The target is a response regulator receiver domain-containing protein from Kordiimonas.

Target sequence: MTLNICLIEDDPTIRKALSKVLEREGHFVAVCSNGREGLNIASSRPFDLVITDIIMPEVEGIEVIQKLRQHQPDLRIIAMSGGGRVGNTDFLEIAKSIGAHEVLYKPVTRTEVMQAIERCMAQ

Starting nanobody (VHH) binder, numbered sequentially like the target: EVQLVESGGGLVQAGGSLRLSCAASGSIFNILLMGWYRQAPGKQRVVVASIFNDGITFYSNSVKGRFTISRDNAKNTVYLQMNSLKPEDTAVYYCWLLLRGRELYWGQGTQVTVSS

Structure prediction before any mutation:
Amino acid sequence: MTLNICLIEDDPTIRKALSKVLEREGHFVAVCSNGREGLNIASSRPFDLVITDIIMPEVEGIEVIQKLRQHQPDLRIIAMSGGGRVGNTDFLEIAKSIGAHEVLYKPVTRTEVMQAIERCMAQ
Amino acid sequence: EVQLVESGGGLVQAGGSLRLSCAASGSIFNILLMGWYRQAPGKQRVVVASIFNDGITFYSNSVKGRFTISRDNAKNTVYLQMNSLKPEDTAVYYCWLLLRGRELYWGQGTQVTVSS
């Protein structure tokens, strides 16, 4: 299936690599480099799925999830826990408690991302 | 350095009420989200309730309508009012605080025991 995806990722290398993977799978991807840009774009047109970092400078992924869930209850959300060891289970549990449908630990493989999308969209 | 001190736990009969408090002290700035999670023996911990700096709240389905989270910004304190308590609410309740910039702090927990 083809999805309209909003990808919010502040690391330009990860953003570029992940958007290419998603486009090769046949999806349309709008890329955003920060949470403010992500909120603006996700509110301006329809998306099937948002994939967002939890840990971002300025506007946190937690805030993005809160705002999107408040106004778009049908929008599916995948949260990514960022690099190193700061992405412990508590951040992921908090993200789920406020409405993220699936979570991923970075670094992610193509297979892990595609499986998370399948699980997220099957709900 | 941030310290979280929970209070208000104890033993209560089913149908009763308790109010948990969590006071934050130390270098407090840019609080994004405060909340409670609980862990019963042999179970996974679960987030029970959370409240954002703008007052928006979230609750787990198991406590909706019975528990109310609130905050007092002047005292840097978050509360959990627990009404209509059930034996399955028995757990250690932990307060947590998320500062903007990815710092997450936890308290040491307070025991809540609900007898049938």

Every structure and every effect of a sequence change described here is computed, not measured.

## Candidate 1: CDR2 and CDR3

The binder variant with F52->I and R102->A shows reduced predicted binding. In the template, the best design so far, F52 of CDR2 rests against target I62, Q66 and I98, while R102 of CDR3 only grazes target E60 and F91. The variant cannot be placed reliably on the target. Isoleucine may cover less surface than the flat ring, though the swaps are not tested separately.

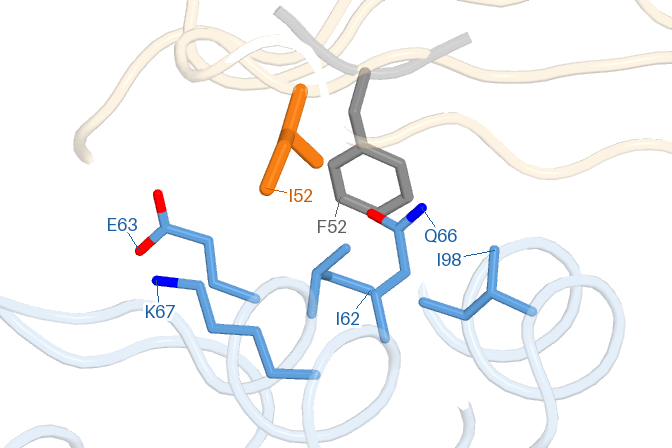
F52->I beside target I62, E63, Q66, K67 and I98, with the old side chain gray, the new one orange and target residues blue. These views use one predicted model apiece and draw its polar contacts as dashes; some don't hold up in repeat predictions, and the text doesn't count them.

## Candidate 2: two rings, a leucine and a glycine

With F52->I, F58->M, L98->D and G101->Q, the binder is predicted to underperform the template. The two CDR2 rings share target Q66 and I98. In CDR3, L98 leans on target F91 and the G101 backbone hydrogen-bonds to target E60. No dependable pose emerges. Removing both rings and putting a charge at a nonpolar contact are each plausible costs.

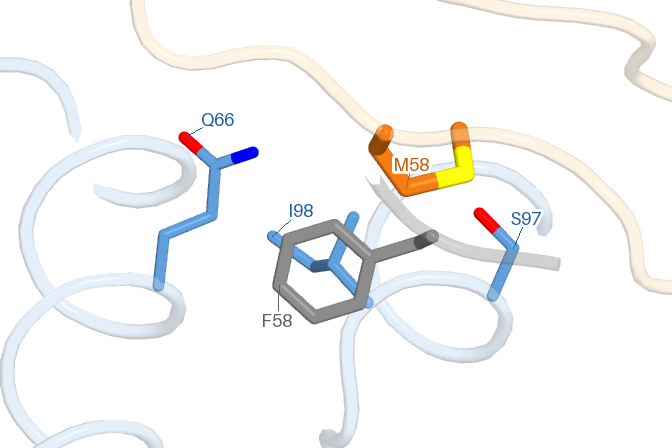
F58->M near target Q66, S97 and I98.

## Candidate 3: along CDR3

The effect of L98->V, R100->S, R102->D and L104->G is weaker predicted engagement. Binder R100 forms a salt bridge with target E63, L104 lies against target D90, F91 and I94, and L98 also meets F91. The variant's pose is uncertain, but it has less nonpolar bulk and trades positive charge for negative near an acidic surface, either of which could hurt.

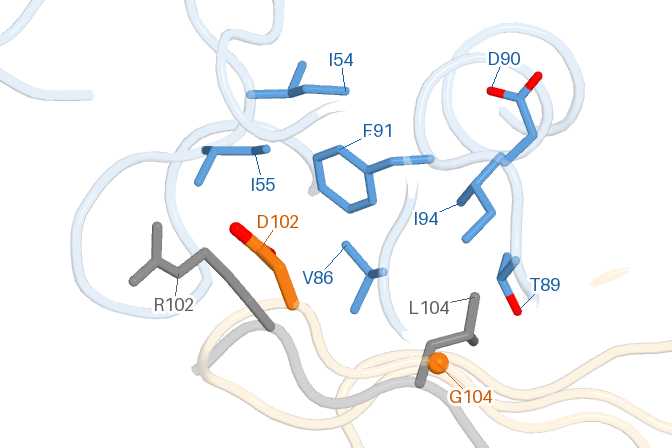
L104->G and R102->D with target I54, I55, V86, T89, D90, F91 and I94.

## Candidate 4: position 50

With S50->V, predicted binding goes down. This CDR2 serine only brushes target S97 and I98, and the valine variant has no convincing pose. The contacts do not explain the loss, although a branched side chain might crowd its neighbors.

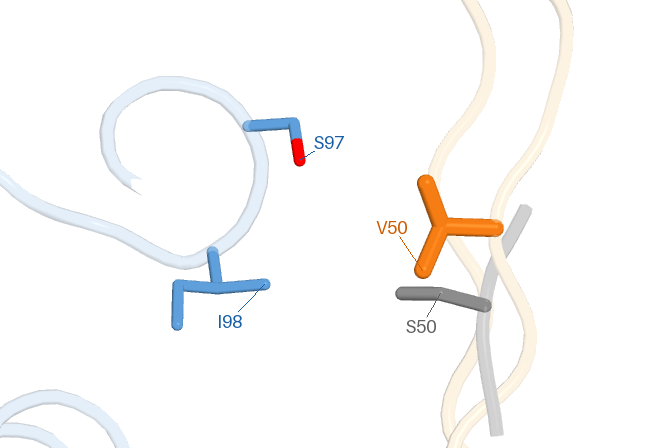
S50->V next to target S97 and I98.

## Candidate 5: position 52

The F52->W variant shows reduced predicted binding. Tryptophan keeps an aromatic ring where phenylalanine meets target I62, Q66 and I98, yet the model finds no reliable placement. Since this swap stands alone, it suggests that the site depends on the size and shape of the ring.

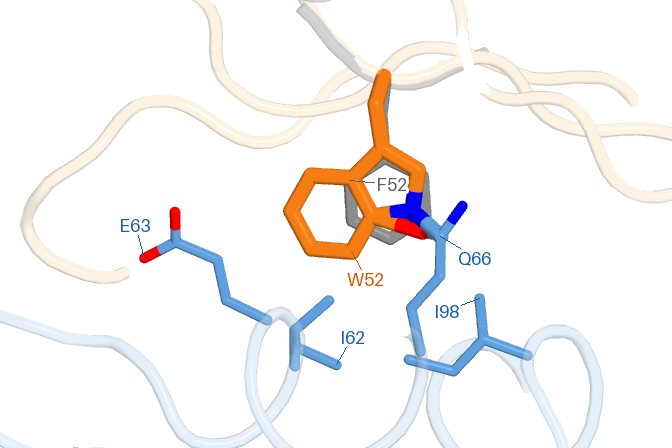
F52->W among target I62, E63, Q66 and I98.

## Candidate 6: positions 56 and 102

With I56->Q and R102->A, the binder is predicted to outperform the template by a wide margin. In CDR2, I56 only skims target Q66 and Q70, whereas glutamine hydrogen-bonds to Q66, a natural partner for an amide. In CDR3, the small A102 settles against target loop residue I55, where arginine had only glancing contact with target E60 and F91.

Either swap could drive the gain, and both enter the template. R102->A also appears in candidate 1, which casts more suspicion on F52->I there.

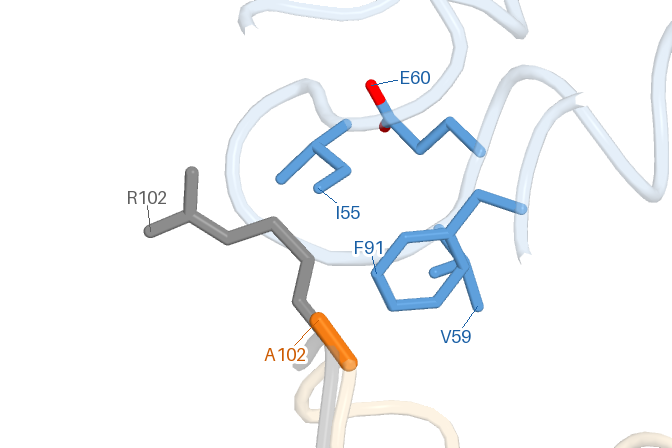
R102->A with target I55, V59, E60 and F91.

## Candidate 7: four contact residues

The effect of D54->Y, Q56->T, W96->I and A102->V is a large drop in predicted engagement. In the template's CDR2, D54 and Q56 hydrogen-bond to target Q66, and D54 also forms a salt bridge with target K67. In CDR3, W96 covers target I94 and A102 meets target I55. The variant has no trustworthy pose. Tyrosine cannot keep the charge pair, but any of these swaps could contribute.

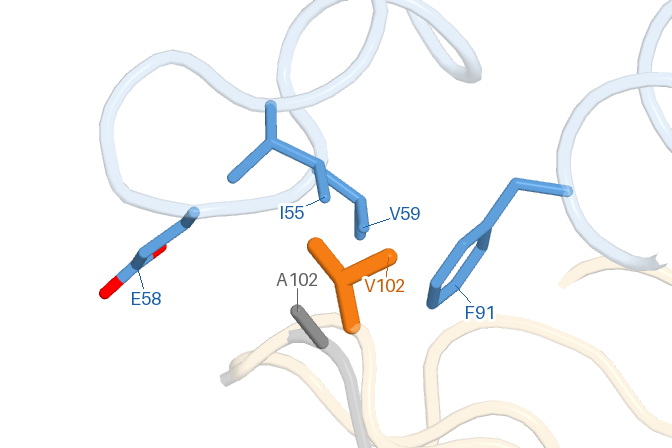
A102->V, laid onto the earlier design's pose, near target I55, E58, V59 and F91.

## Candidate 8: positions 32 and 104

With L32->F and L104->A, predicted binding falls. The CDR1 ring extends position 32's reach from target I62 to V59 and E63 as well. Alanine, however, loses the hold that L104 has on target D90, F91 and I94. Uncovering that helix may cost more than the ring adds, though the ring could itself be unfavorable.

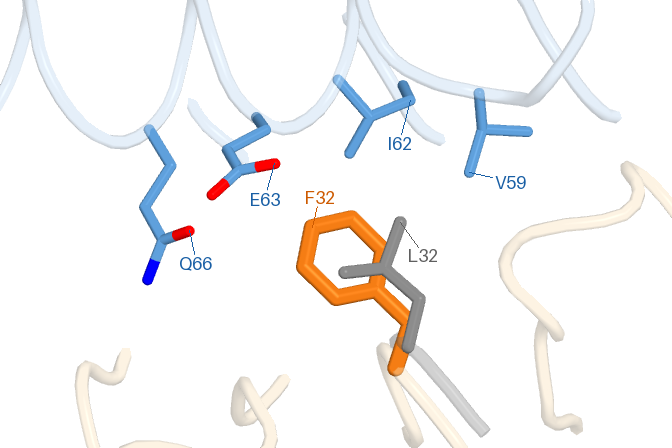
L32->F beside target V59, I62, E63 and Q66.

## Candidate 9: two leucines

The variant with L32->I and L98->I shows essentially unchanged predicted binding. Binder position 32 moves from target I62 to E60 and E63, and position 98 keeps target F91 while exchanging V59 for I94. Binder Y37 also gains contact with target D90 and I94, including a hydrogen bond to the D90 backbone. These same-sized side chains seem to redistribute contacts without net benefit, so the template stays.

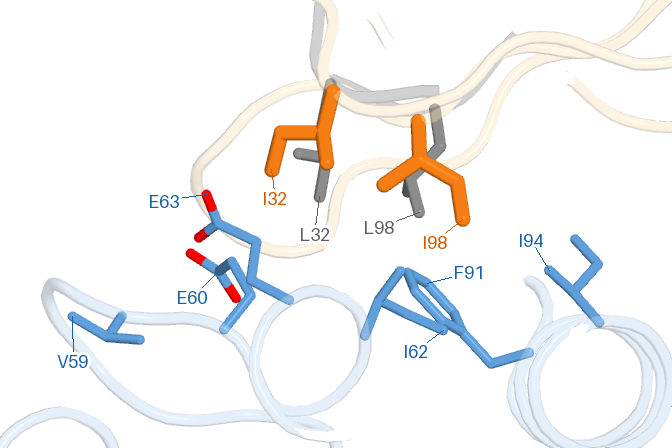
L98->I and L32->I with target V59, E60, I62, E63, F91 and I94.

## Candidate 10: all three CDRs

With I28->T, F58->N, L99->Q and E103->R, the binder is predicted to outperform the template. In CDR2, N58 lies against target I98 as phenylalanine did, so a ring appears dispensable here. CDR3 position 99 loses a faint contact with target V59, while positions 28 in CDR1 and 103 in CDR3 have no consistent target contact before or after.

The contacts do not explain the gain. More polar surface residues or a more positive charge near the acidic target might help. All four swaps are carried forward.

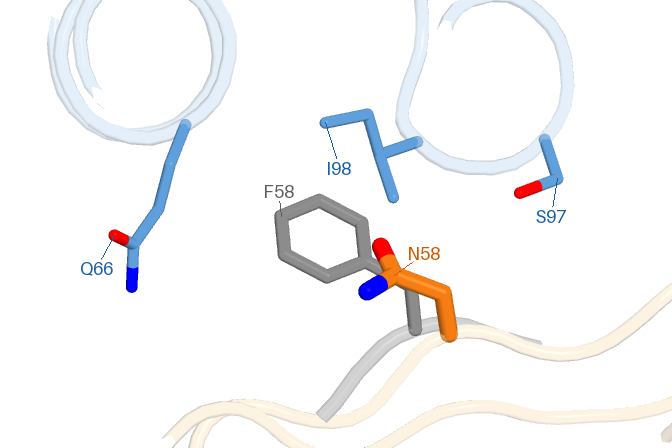
F58->N near target Q66, S97 and I98.

## Candidate 11: charge and bulk

The effect of D54->S, L98->I, R100->Q and A102->L is weaker predicted engagement. Binder S54 still hydrogen-bonds to target Q66, and I98 adds target I94 to its contacts. L102 keeps alanine's contacts and extends its packing to target I54 and E60. Binder Q100, however, merely grazes target E58 and E60, and the salt bridge to E63 is gone. That lost charge pair is a plausible cause, and the extra packing does not rescue the candidate.

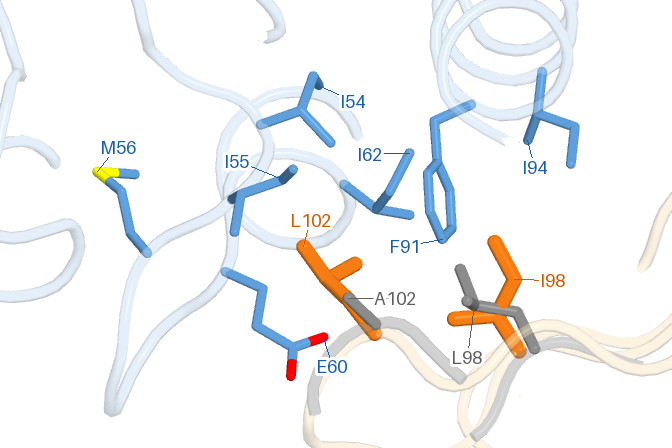
A102->L and L98->I with target I54, I55, M56, E60, I62, F91 and I94.

## Candidate 12: positions 52 and 98

With F52->L and L98->I, predicted binding drops sharply. Binder L52 keeps target Q66 but no longer reaches target I62 or I98. Binder L32 also lets go of I62, and Q56 loses its hydrogen bond to Q66. New contacts from binder I98 to target I94 and binder L33 to target I98 do not compensate. Because L98->I is tolerated in candidate 9, losing the ring is the likelier cause.

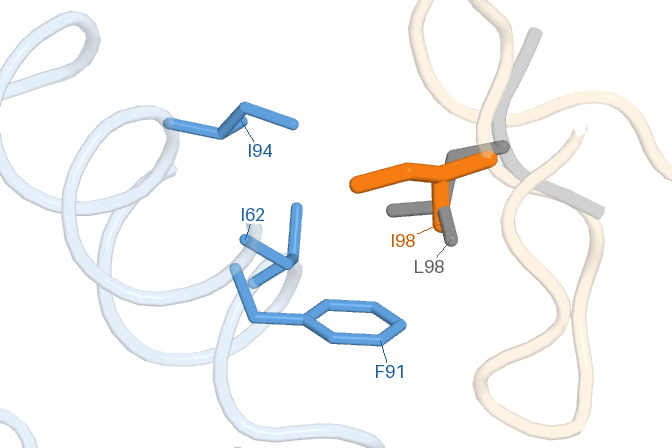
L98->I against target I62, F91 and I94.

## Candidate 13: position 33

The L33->Y variant shows greatly reduced predicted binding. This CDR1 leucine sits just within reach of target I62, I94 and I98, and tyrosine presses on I62 and I94. Elsewhere, binder L32 gains target E60 while A102 loses target F91. The ring may be too bulky for this space, or its hydroxyl may be poorly suited to the nonpolar surroundings.

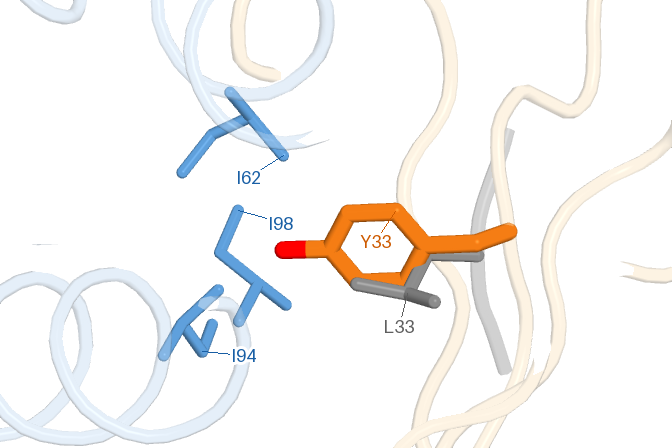
L33->Y facing target I62, I94 and I98.

## Candidate 14: position 33 again

With L33->F, the binder is predicted to fall far below the template. Phenylalanine turns leucine's light contact with target I62, I94 and I98 into direct packing, and binder R100 gains a hydrogen bond to the target E58 backbone. The hydroxyl therefore seems not to be tyrosine's main problem. Both rings probably overfill the space, although their contacts alone look favorable.

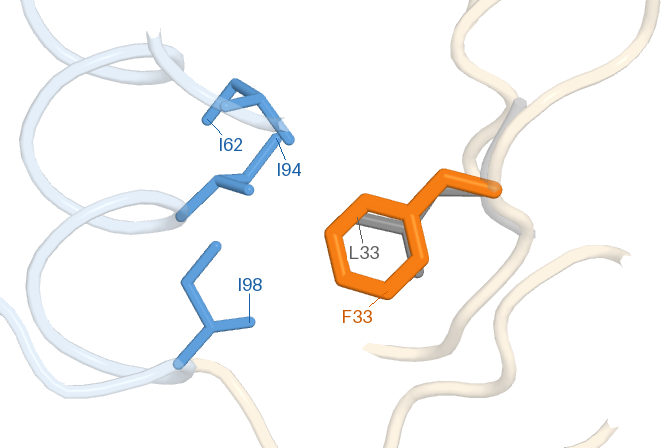
L33->F facing target I62, I94 and I98.

## Candidate 15: positions 58 and 101

The effect of N58->D and G101->L is a steep loss of predicted engagement. Binder N58 rests on target I98, and the G101 backbone hydrogen-bonds to target E60. No reliable pose is found for the variant. A charge beside isoleucine may be unwelcome, as may a large side chain at this point in CDR3, and the two cannot be separated.

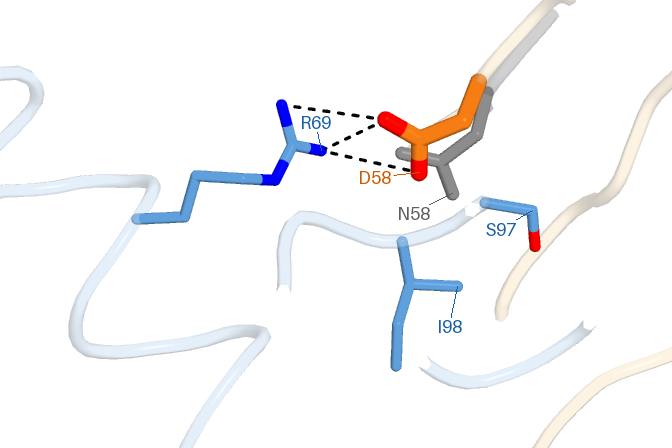
N58->D near target R69, S97 and I98.

## Candidate 16: position 101

With G101->S, predicted binding goes up. Serine itself only brushes target E58, and the backbone hydrogen bonds from binder positions 101 and 102 to target E60 disappear, as does A102's packing on target I55. Instead, binder R100 pairs backbone to backbone with target V59, and L98 shifts from target F91 to V59. Framework residue R45 gains a salt bridge with target E93.

Serine allows fewer backbone conformations than glycine, so it may settle CDR3 into a better fit with little added bulk. The swap joins the template.

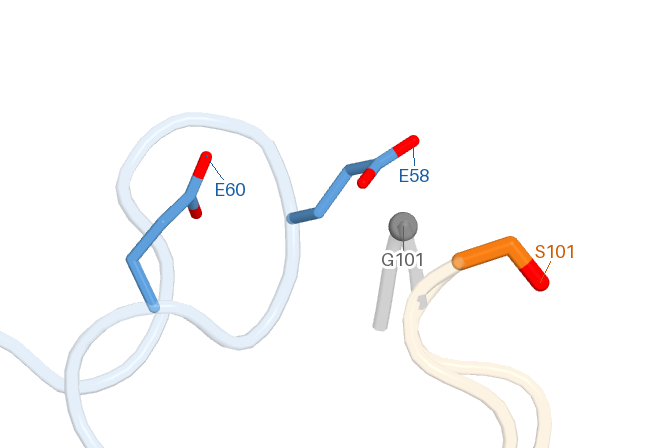
G101->S beside target E58 and E60.

## Candidate 17: positions 56 and 98

The variant with Q56->M and L98->G shows much weaker predicted binding and no dependable pose. Methionine cannot reproduce the amide hydrogen bond from binder Q56 to target Q66. Glycine removes the side chain that rests on target V59 and may loosen CDR3. Either change could account for the drop.

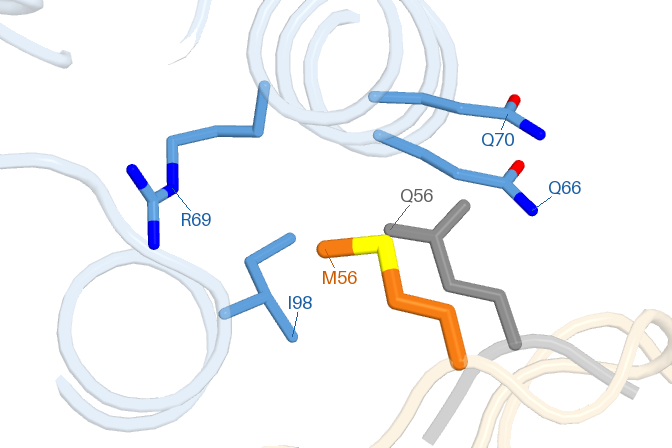
Q56->M with target Q66, R69, Q70 and I98.

## Candidate 18: positions 50 and 52

With S50->L and F52->N, the binder is predicted to underperform the template badly. Binder L50 makes firmer contact with target I98 than serine does, but N52 leaves target I62 and I98 and hardly reaches Q66. Binder D54 and Q56 lose their hydrogen bonds to Q66, and R45 loses its bridge to target E93. As in candidate 12, the ring seems to support neighboring polar contacts, though leucine may share the blame.

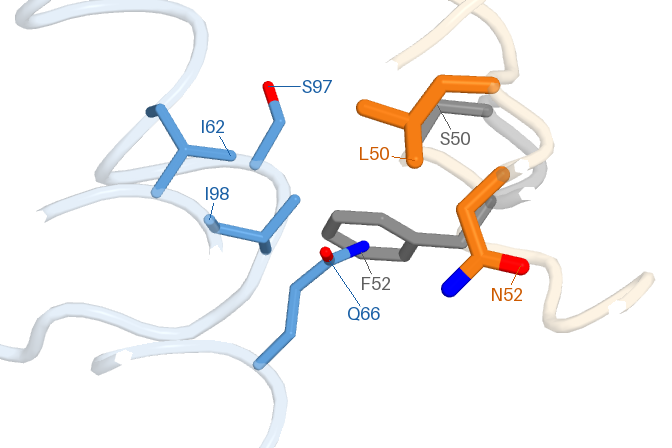
F52->N and S50->L with target I62, Q66, S97 and I98.

## Candidate 19: position 56

The effect of Q56->S on predicted engagement is negligible. Serine keeps the hydrogen bond to target Q66 and adds another to target Q70. A short polar side chain can apparently stand in for glutamine, but the added bond brings no clear gain, so the template keeps Q56.

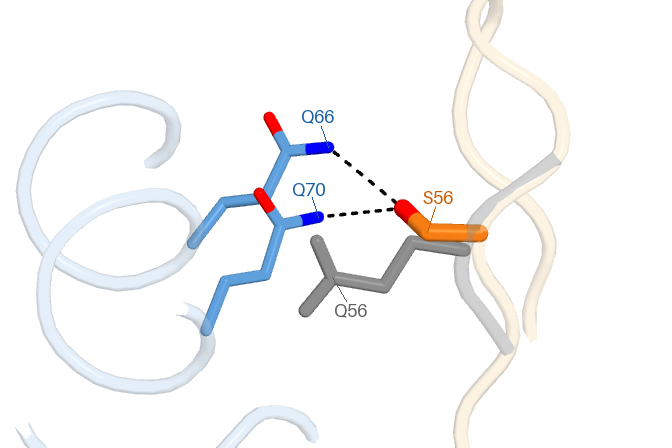
Q56->S next to target Q66 and Q70.

## The resulting design

Candidate 16 is the best overall, with a confidently modelled interface and far better predicted binding than the start. It carries I28->T, I56->Q, F58->N, L99->Q, G101->S, R102->A and E103->R.

Its sequence: EVQLVESGGGLVQAGGSLRLSCAASGSTFNILLMGWYRQAPGKQRVVVASIFNDGQTNYSNSVKGRFTISRDNAKNTVYLQMNSLKPEDTAVYYCWLLQRSARLYWGQGTQVTVSS

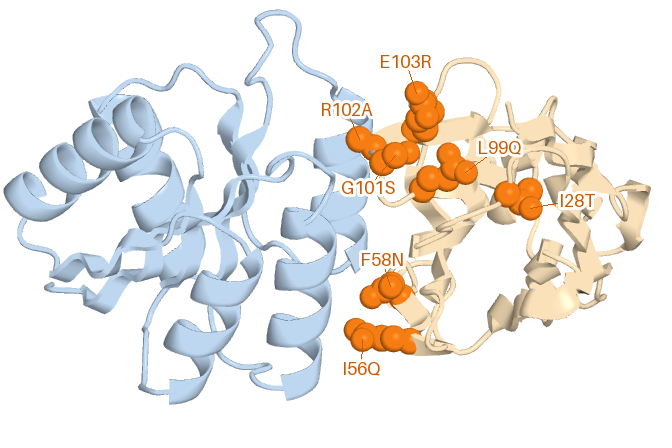
The whole complex, with the target pale blue, the binder pale orange and side chains that differ from the start as orange spheres.

## What this target wants

The predictions favor closely fitted nonpolar side chains over the target's helical patch of I62, I94 and I98. Binder F52 has the strongest support, since every candidate replacing it fares worse. Binder L32 covers target I62, W96 and L104 cover target I94, and L98 meets the loop at target V59. Keeping their bulk looks prudent, although they are only tested in combinations.

Around that patch, the predictions favor complementary polar groups. Binder D54 pairs with target Q66 and K67, and glutamine or serine at binder position 56 hydrogen-bonds to Q66. Binder R100 and R45 answer the target's acids, E63 for the former and D90 and E93 for the latter. In CDR3, serine is preferred to glycine at 101, and alanine is accommodated at 102.

The predictions disfavor aromatic rings at binder position 33, valine at 50 and tryptophan at 52. Less directly, they argue against stripping the CDR3 leucines or removing the salt bridges. Extra contacts alone are a poor guide, because several candidates add them while predicted binding stays level or falls.